# An antibody Fv against biotin carboxyl carrier protein

The target is biotin carboxyl carrier protein from Paracoccus: MFDKQDLTRLLDAMRAHGVGALEIEGGDMFLRLVLPAGPAPSAITPAQPATATAAARSPDIGRFLPRGSDDGLPALAPGHAVRTGELLGYVAQGAVRAPVIAPADGTIASQIPEPGTLFGHGDTVLTLETKP

The starting Fv, with heavy and light chains each numbered sequentially: VH: QVQLQQSGPEVVKPGASVKMSCKASGYTETNYLMHWVRQKPGQGLDWIGYIDVGNGGTDYDEKFKGKATLTSDTSTSTAYMELSSLRSEDTAVYYCARLAVLRPGKEPKEYWGQGTLVTVSS VL: DIVMTQSPDSLAVSLGERVTMNCKSSQSLFFSSYQKNALAWYQQKPGQSPKLLIYWASTRASGVPDRFSGSGSGTDFTLTISSVQAEDVAVYYCQQLLNGYTFGGGTKLEIK

Folding the sequences together gives this model.
Amino acid sequence: MFDKQDLTRLLDAMRAHGVGALEIEGGDMFLRLVLPAGPAPSAITPAQPATATAAARSPDIGRFLPRGSDDGLPALAPGHAVRTGELLGYVAQGAVRAPVIAPADGTIASQIPEPGTLFGHGDTVLTLETKP
Amino acid sequence: QVQLQQSGPEVVKPGASVKMSCKASGYTETNYLMHWVRQKPGQGLDWIGYIDVGNGGTDYDEKFKGKATLTSDTSTSTAYMELSSLRSEDTAVYYCARLAVLRPGKEPKEYWGQGTLVTVSS
Amino acid sequence: DIVMTQSPDSLAVSLGERVTMNCKSSQSLFFSSYQKNALAWYQQKPGQSPKLLIYWASTRASGVPDRFSGSGSGTDFTLTISSVQAEDVAVYYCQQLLNGYTFGGGTKLEIK
């Protein structure tokens, strides 16, 4: 059996020699090591000087309807200030309107989606710029 | 007070077309769905389709595609339905309505016009 | 397309009797995010436009007497009138609101 140090040495050797996968089979032993072929280490760029964002996410699969649709409320636009729990719009199935809710106080930082845009559960519908 | 006022009754011959109107008043919204529903004499309610009065988008039940055409005029707050190639079985009352919308924590409101009787008779 | 079937087609009852009528959908009307069924009940009195009675299968609309109640889930739904009044003479319709706006065929209530 390979111990943790053995596996680390094998992985390091694989990296040093550009080997993406190693299989060792012998007797009743089988070992498979696969280096992730994933992207380079992410995001080294220092991106943000003390701003924060929050995503207002779709509560279900459905098509977007903006605030102001059959609700008597004023429409929203980028730059509008909103509070935690404020209605931002809907995703709809038939007559059912699932509310898209502001997760935090902030300012709408993204465009308002086109009416009828399809969203899945948990998809980002709008982004907010929040205060740290 | 929201009101939906429909145009008066029509008597037409088979093969004709008819265009009826539904004028909305008392609304503060400019974007809503106007639905149309057929009720034949002594029969139930039959959903025809809707028009989104804000953008003109329509949806129809399959059996009314090619039979009904929905339009709207936002400047007059009026929705229209045209029925083509009328037959005796198209004799019915035709309602316009804002149907119930289901939202959590909100009571739906619905509004119906008084209906337009269309009689197709030779 | 969701098919809505109501039964019976008609009922005749005495004042004060309990009335039950049924609505079946060809598909479940359960909306999992809200744990509720997208079904409405309407009352249409003679010569009038329909009026909403019940939404979300069991929630009474404002102004609807508490003798009206809705129950059921999934594909099977029931409207109950606990003590029928003279003004309850009407046709009652169910409507699915999940994937469209389909009405049932109606149940006519009469007083004998």

Every structure and outcome here is a model's prediction, and none has been checked at the bench.

## The heavy loops and light position 27

What happens with heavy R103→W, in CDR-H3? It is a predicted loss, so the starting design remains the template, the best design so far and the base for the next change. The arginine lies against target D71, Y90 and R97, whereas the tryptophan variant cannot be placed reliably on the target. A rigid ring may fit poorly where a long, flexible side chain lay.

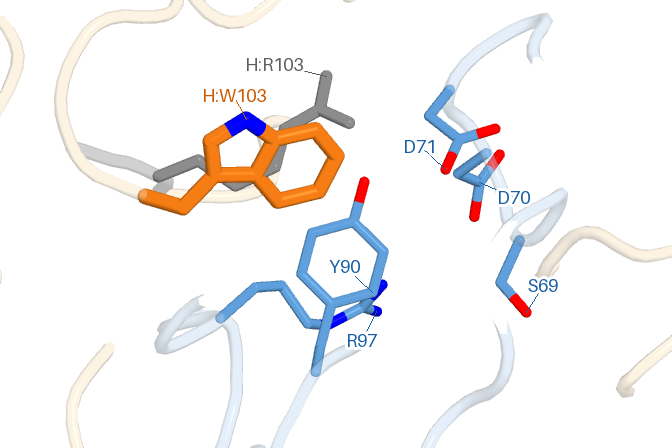
Heavy R103→W laid onto the earlier pose, with the old side chain gray, the new one orange, and target S69, D70, D71, Y90 and R97 blue. Each close-up shows one of several predicted models, with close polar atoms joined by dashes; some don't hold up in repeat predictions, and the text doesn't count them.

How does heavy N55→Y fare in CDR-H2? Predicted affinity rises, and this variant becomes the template. The asparagine has no lasting contact, while tyrosine rests against target P66 and P115. Aromatic rings pair well with proline rings, which probably explains the gain.

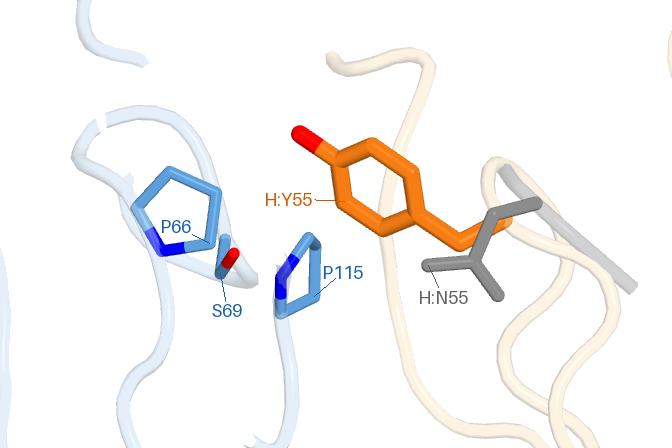
Heavy N55→Y near target P66, S69 and P115, with the old binder laid onto the new pose.

And light Q27→R, which adds a positive charge to CDR-L1? The variant is inferior by the score and is set aside. Neither side chain touches the target consistently, so the contacts do not explain this result.

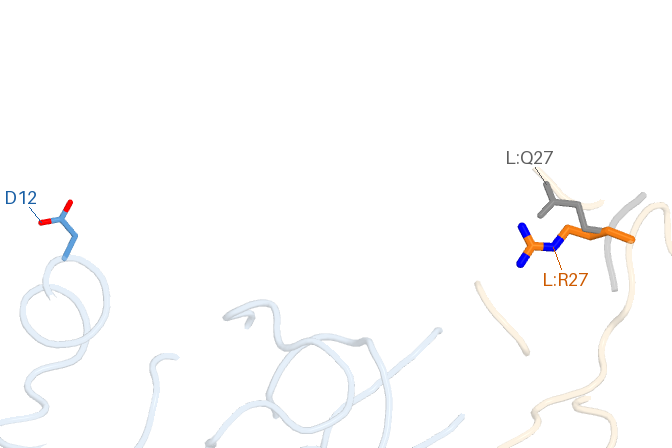
Light Q27→R, shown with target D12.

Back in CDR-H3, what does heavy L102→W do? Predicted affinity falls sharply, and leucine stays. Its backbone hydrogen-bonds to the backbones of target A95 and R97, while its side chain meets target V96. With tryptophan, no dependable binding arrangement emerges. Backbone pairing needs a close approach, which so bulky a ring may prevent.

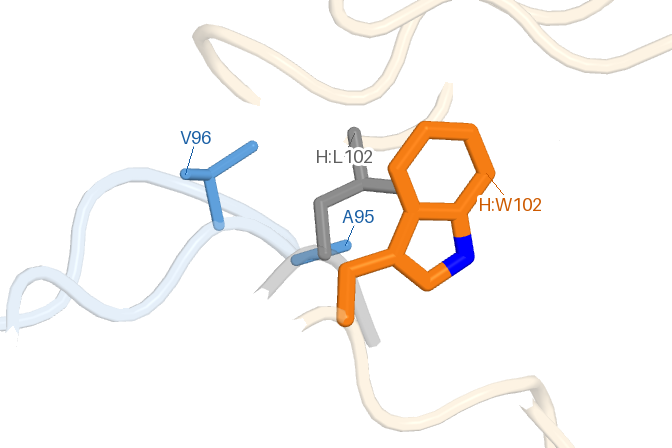
Heavy L102→W beside target A95 and V96.

## CDR-L1 and heavy positions 55 and 101

What comes of exchanging one ring for another with light F31→H? The change is predicted to impair binding. Phenylalanine touches target D60, Q93 and V96. Histidine keeps V96 and forms a hydrogen bond to D60, but no longer packs against D60 or Q93, and heavy V101 loses contact with target D70. The new bond apparently does not repay the lost packing.

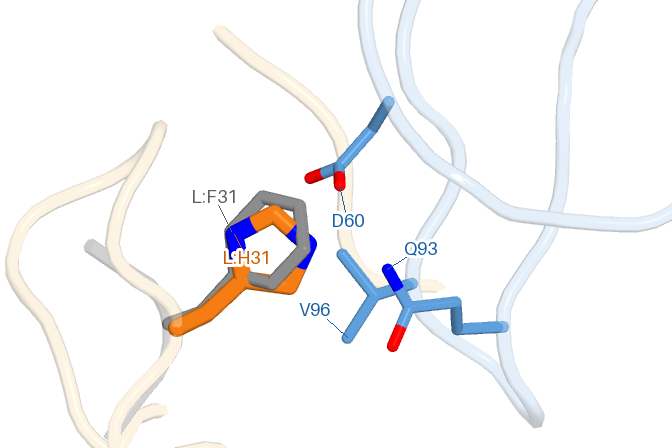
Light F31→H near target D60, Q93 and V96, with the old binder laid onto the new pose.

Suppose the next step is heavy Y55→V: how does a small, branched side chain compare? Predicted affinity decreases, so the template keeps tyrosine. Valine still reaches target P115 but loses P66, suggesting that the ring's value lies in spanning both prolines.

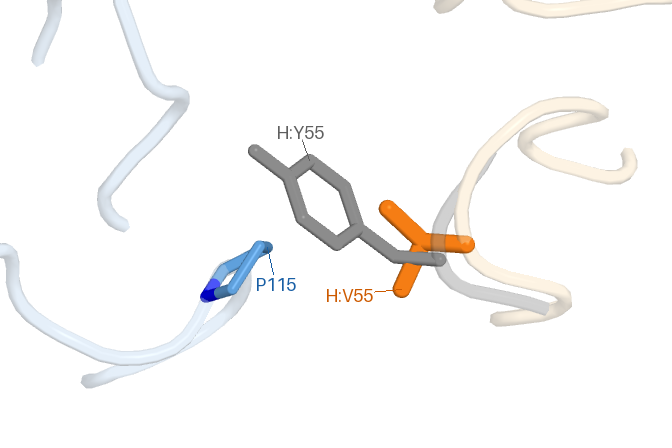
Heavy Y55→V beside target P115, with the old binder laid onto the new pose.

What about lengthening a CDR-H3 side chain with heavy V101→M? This is a predicted loss. In the template, valine sits against target D70 and R97. Methionine keeps R97 but trades D70 for target A95. That may be a poor exchange, or the more flexible side chain may cost more to hold still.

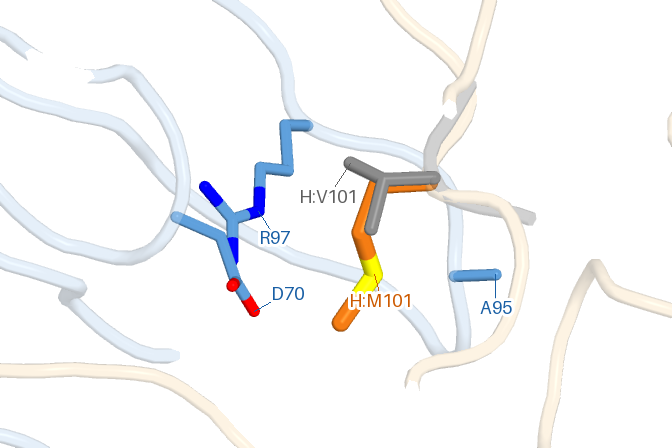
Heavy V101→M among target D70, A95 and R97.

How does CDR-L1 respond to light Y34→W? By the score, it is inferior to the template. Tyrosine lies against target V96 and A98 and hydrogen-bonds to the backbone of target R97. Tryptophan spreads along target V96, R97, A98 and P99, but without that bond. Wider coverage seems to be worth less here than a well-placed polar group.

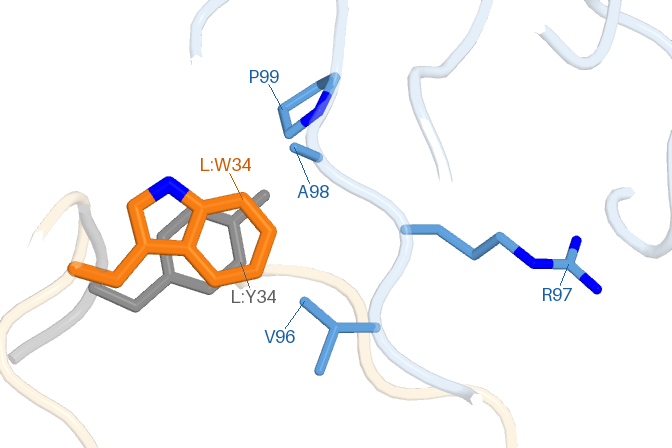
Light Y34→W along target V96, R97, A98 and P99.

And an acid at the same position, light Y34→E? Predicted affinity falls, and tyrosine is retained. Glutamate makes no persistent contact, giving up both the packing and the hydrogen bond. Although target R97 is positively charged, this position meets its backbone and its nonpolar neighbours, which likely offer a carboxylate little.

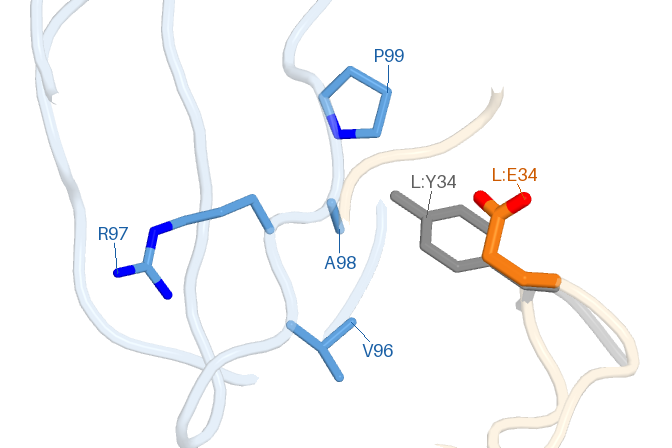
Light Y34→E along target V96, R97, A98 and P99.

What does adding a hydroxyl do in light F31→Y? It is predicted to improve binding, and the change joins heavy Y55 in the template. Tyrosine preserves the packing against target D60 and V96 and adds a hydrogen bond to D60. The contact with target Q93 goes, as does that between heavy R103 and target D71. Histidine also bonds to D60, so the likely advantage is making that bond while the larger ring stays packed against the same residue.

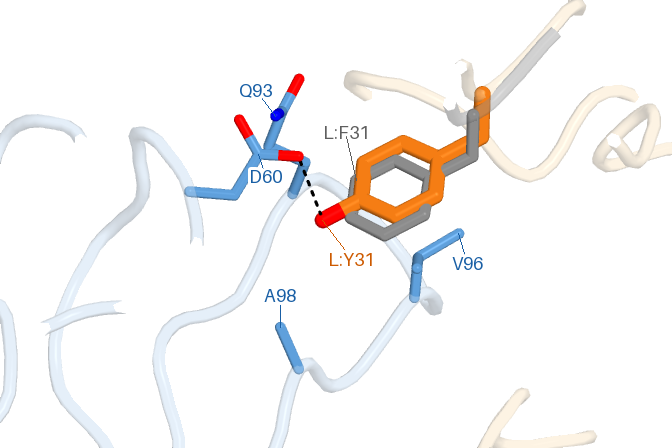
Light F31→Y with target D60, Q93, V96 and A98.

## CDR-H1 and CDR-H3

What follows when heavy L33→E puts a charge in place of a nonpolar CDR-H1 residue? Predicted affinity increases, and the glutamate is carried forward. Leucine contributes a hydrogen bond from its backbone to target D70; glutamate instead forms salt bridges with target R63 and R97. Nearby, heavy Y32 gains contact with target D70, while heavy E29 comes close to that same acid, a potentially repulsive pairing. Matching the target's arginines plausibly outweighs that cost.

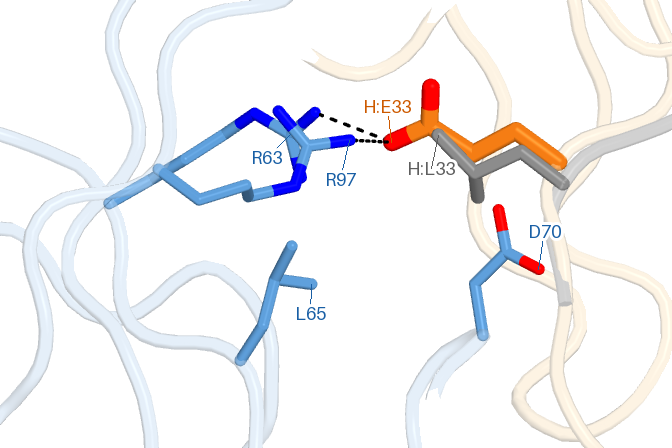
Heavy L33→E with target R63, L65, D70 and R97.

How does a compact polar residue do in heavy V101→N? Predicted affinity is about the same, and the template keeps valine. Asparagine maintains the packing against target R97 and hydrogen-bonds to both it and target D70. Elsewhere, heavy R103 gains a hydrogen bond to target Y90 but loses one to the D70 backbone, and packing is lost between heavy E29 and target D70 and between heavy L102 and target A95. The gains and losses may simply cancel.

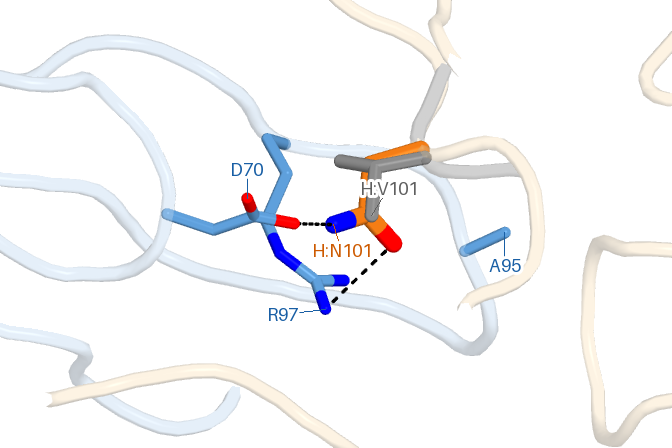
Heavy V101→N among target D70, A95 and R97.

What of an amide next door, heavy L102→Q? This step brings a predicted loss. Glutamine retains leucine's backbone bonds to target A95 and R97 and its packing against A95 and V96, and heavy R103 even gains a hydrogen bond to target Y90. The contacts therefore do not account for the result. One possibility is the cost of pulling a polar amide out of water and onto a nonpolar surface.

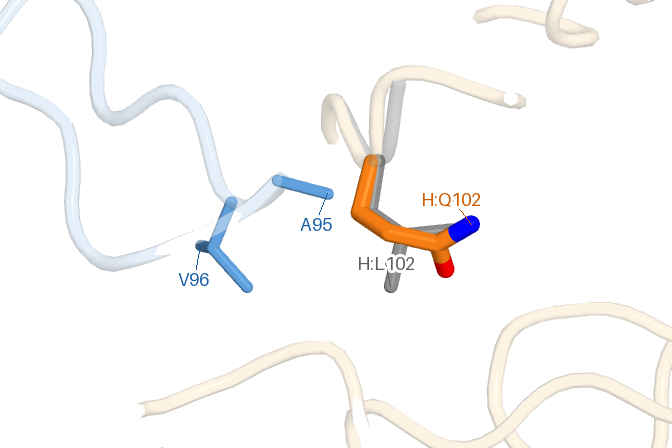
Heavy L102→Q beside target A95 and V96.

Where does heavy R98→Y, also in CDR-H3, leave the design? It is roughly level by the score, so arginine remains. The salt bridge to target D70 gives way to a hydrogen bond and packing with the same residue. New hydrogen bonds also link heavy Y27 to target D70, heavy E29 to the backbone of target G72, and heavy Y55 to target S69. Together these may make up for the lost charge pair.

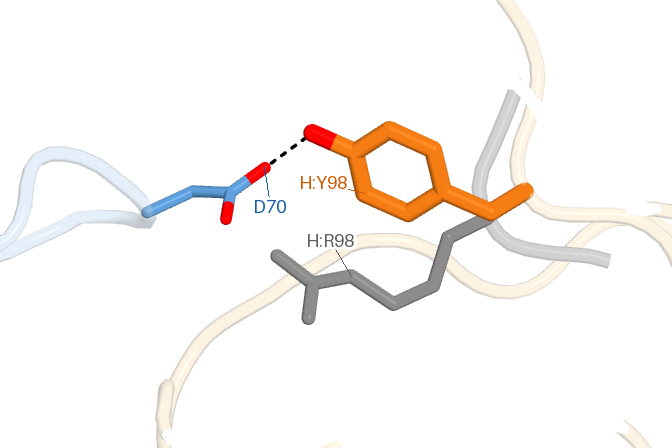
Heavy R98→Y beside target D70.

What if heavy R103→P constrains the loop's backbone? Predicted affinity decreases, and the template stands. Arginine here hydrogen-bonds to the backbone of target D70 and lies along target Y90 and R97, whereas proline only grazes R97. Heavy P104 also loses target P99, and heavy Y32 loses target D70. In return, heavy E29 leaves the charge of target D70 and touches G72, while heavy V101 and the heavy E33 backbone engage D70. These adjustments apparently cannot replace arginine's reach.

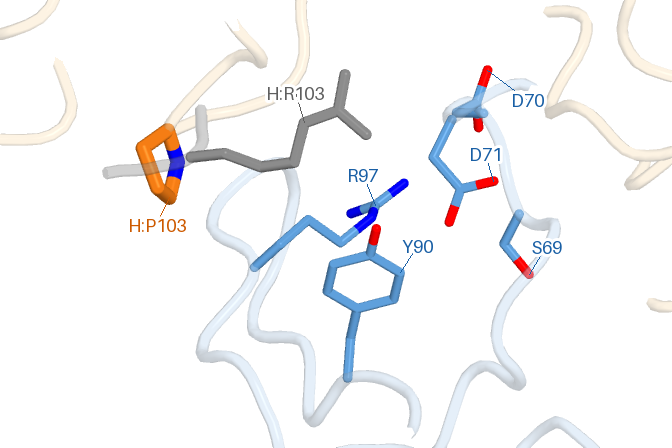
Heavy R103→P with target S69, D70, D71, Y90 and R97.

## The whole interface

The best design overall is heavy L33→E / heavy N55→Y / light F31→Y. It is far superior to the start by the score, and its interface is predicted with confidence.

Its sequence is: VH: QVQLQQSGPEVVKPGASVKMSCKASGYTETNYEMHWVRQKPGQGLDWIGYIDVGYGGTDYDEKFKGKATLTSDTSTSTAYMELSSLRSEDTAVYYCARLAVLRPGKEPKEYWGQGTLVTVSS VL: DIVMTQSPDSLAVSLGERVTMNCKSSQSLFYSSYQKNALAWYQQKPGQSPKLLIYWASTRASGVPDRFSGSGSGTDFTLTISSVQAEDVAVYYCQQLLNGYTFGGGTKLEIK

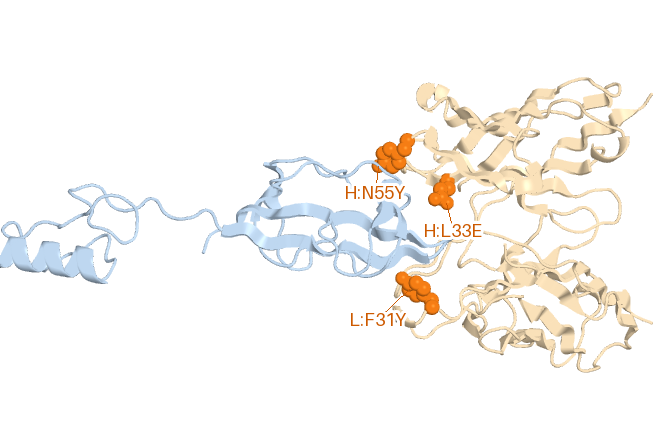
The final complex, with the target pale blue, the binder pale orange, and heavy E33, heavy Y55 and light Y31 as orange spheres.

So what does this target want from a binder? The predictions favor a close fit along target G94 to P99. Heavy L102, light L97 and light L98 pair with its backbone, while light Y34, W56 and Y101 and heavy V101 and P104 pack around it. Among the residues tried, heavy 102 does best with medium-sized, nonpolar leucine, heavy 101 with compact valine or asparagine, and heavy 103 with long, flexible arginine.

Around that stretch, they favor an acid at heavy 33 for target R63 and R97, and a partner for target D70 at heavy 98, either arginine or tyrosine. Tyrosine suits heavy 55 by spanning target P66 and P115. It suits light 31 and 34 by combining packing with hydrogen bonds to target D60 and the R97 backbone, respectively.

The predictions argue against tryptophan at heavy 102, heavy 103 or light 34, and against methionine at heavy 101, glutamine at heavy 102 and proline at heavy 103. They also discourage shrinking the side chains at heavy 55 and light 31, or placing an acid at light 34, where it finds no steady partner.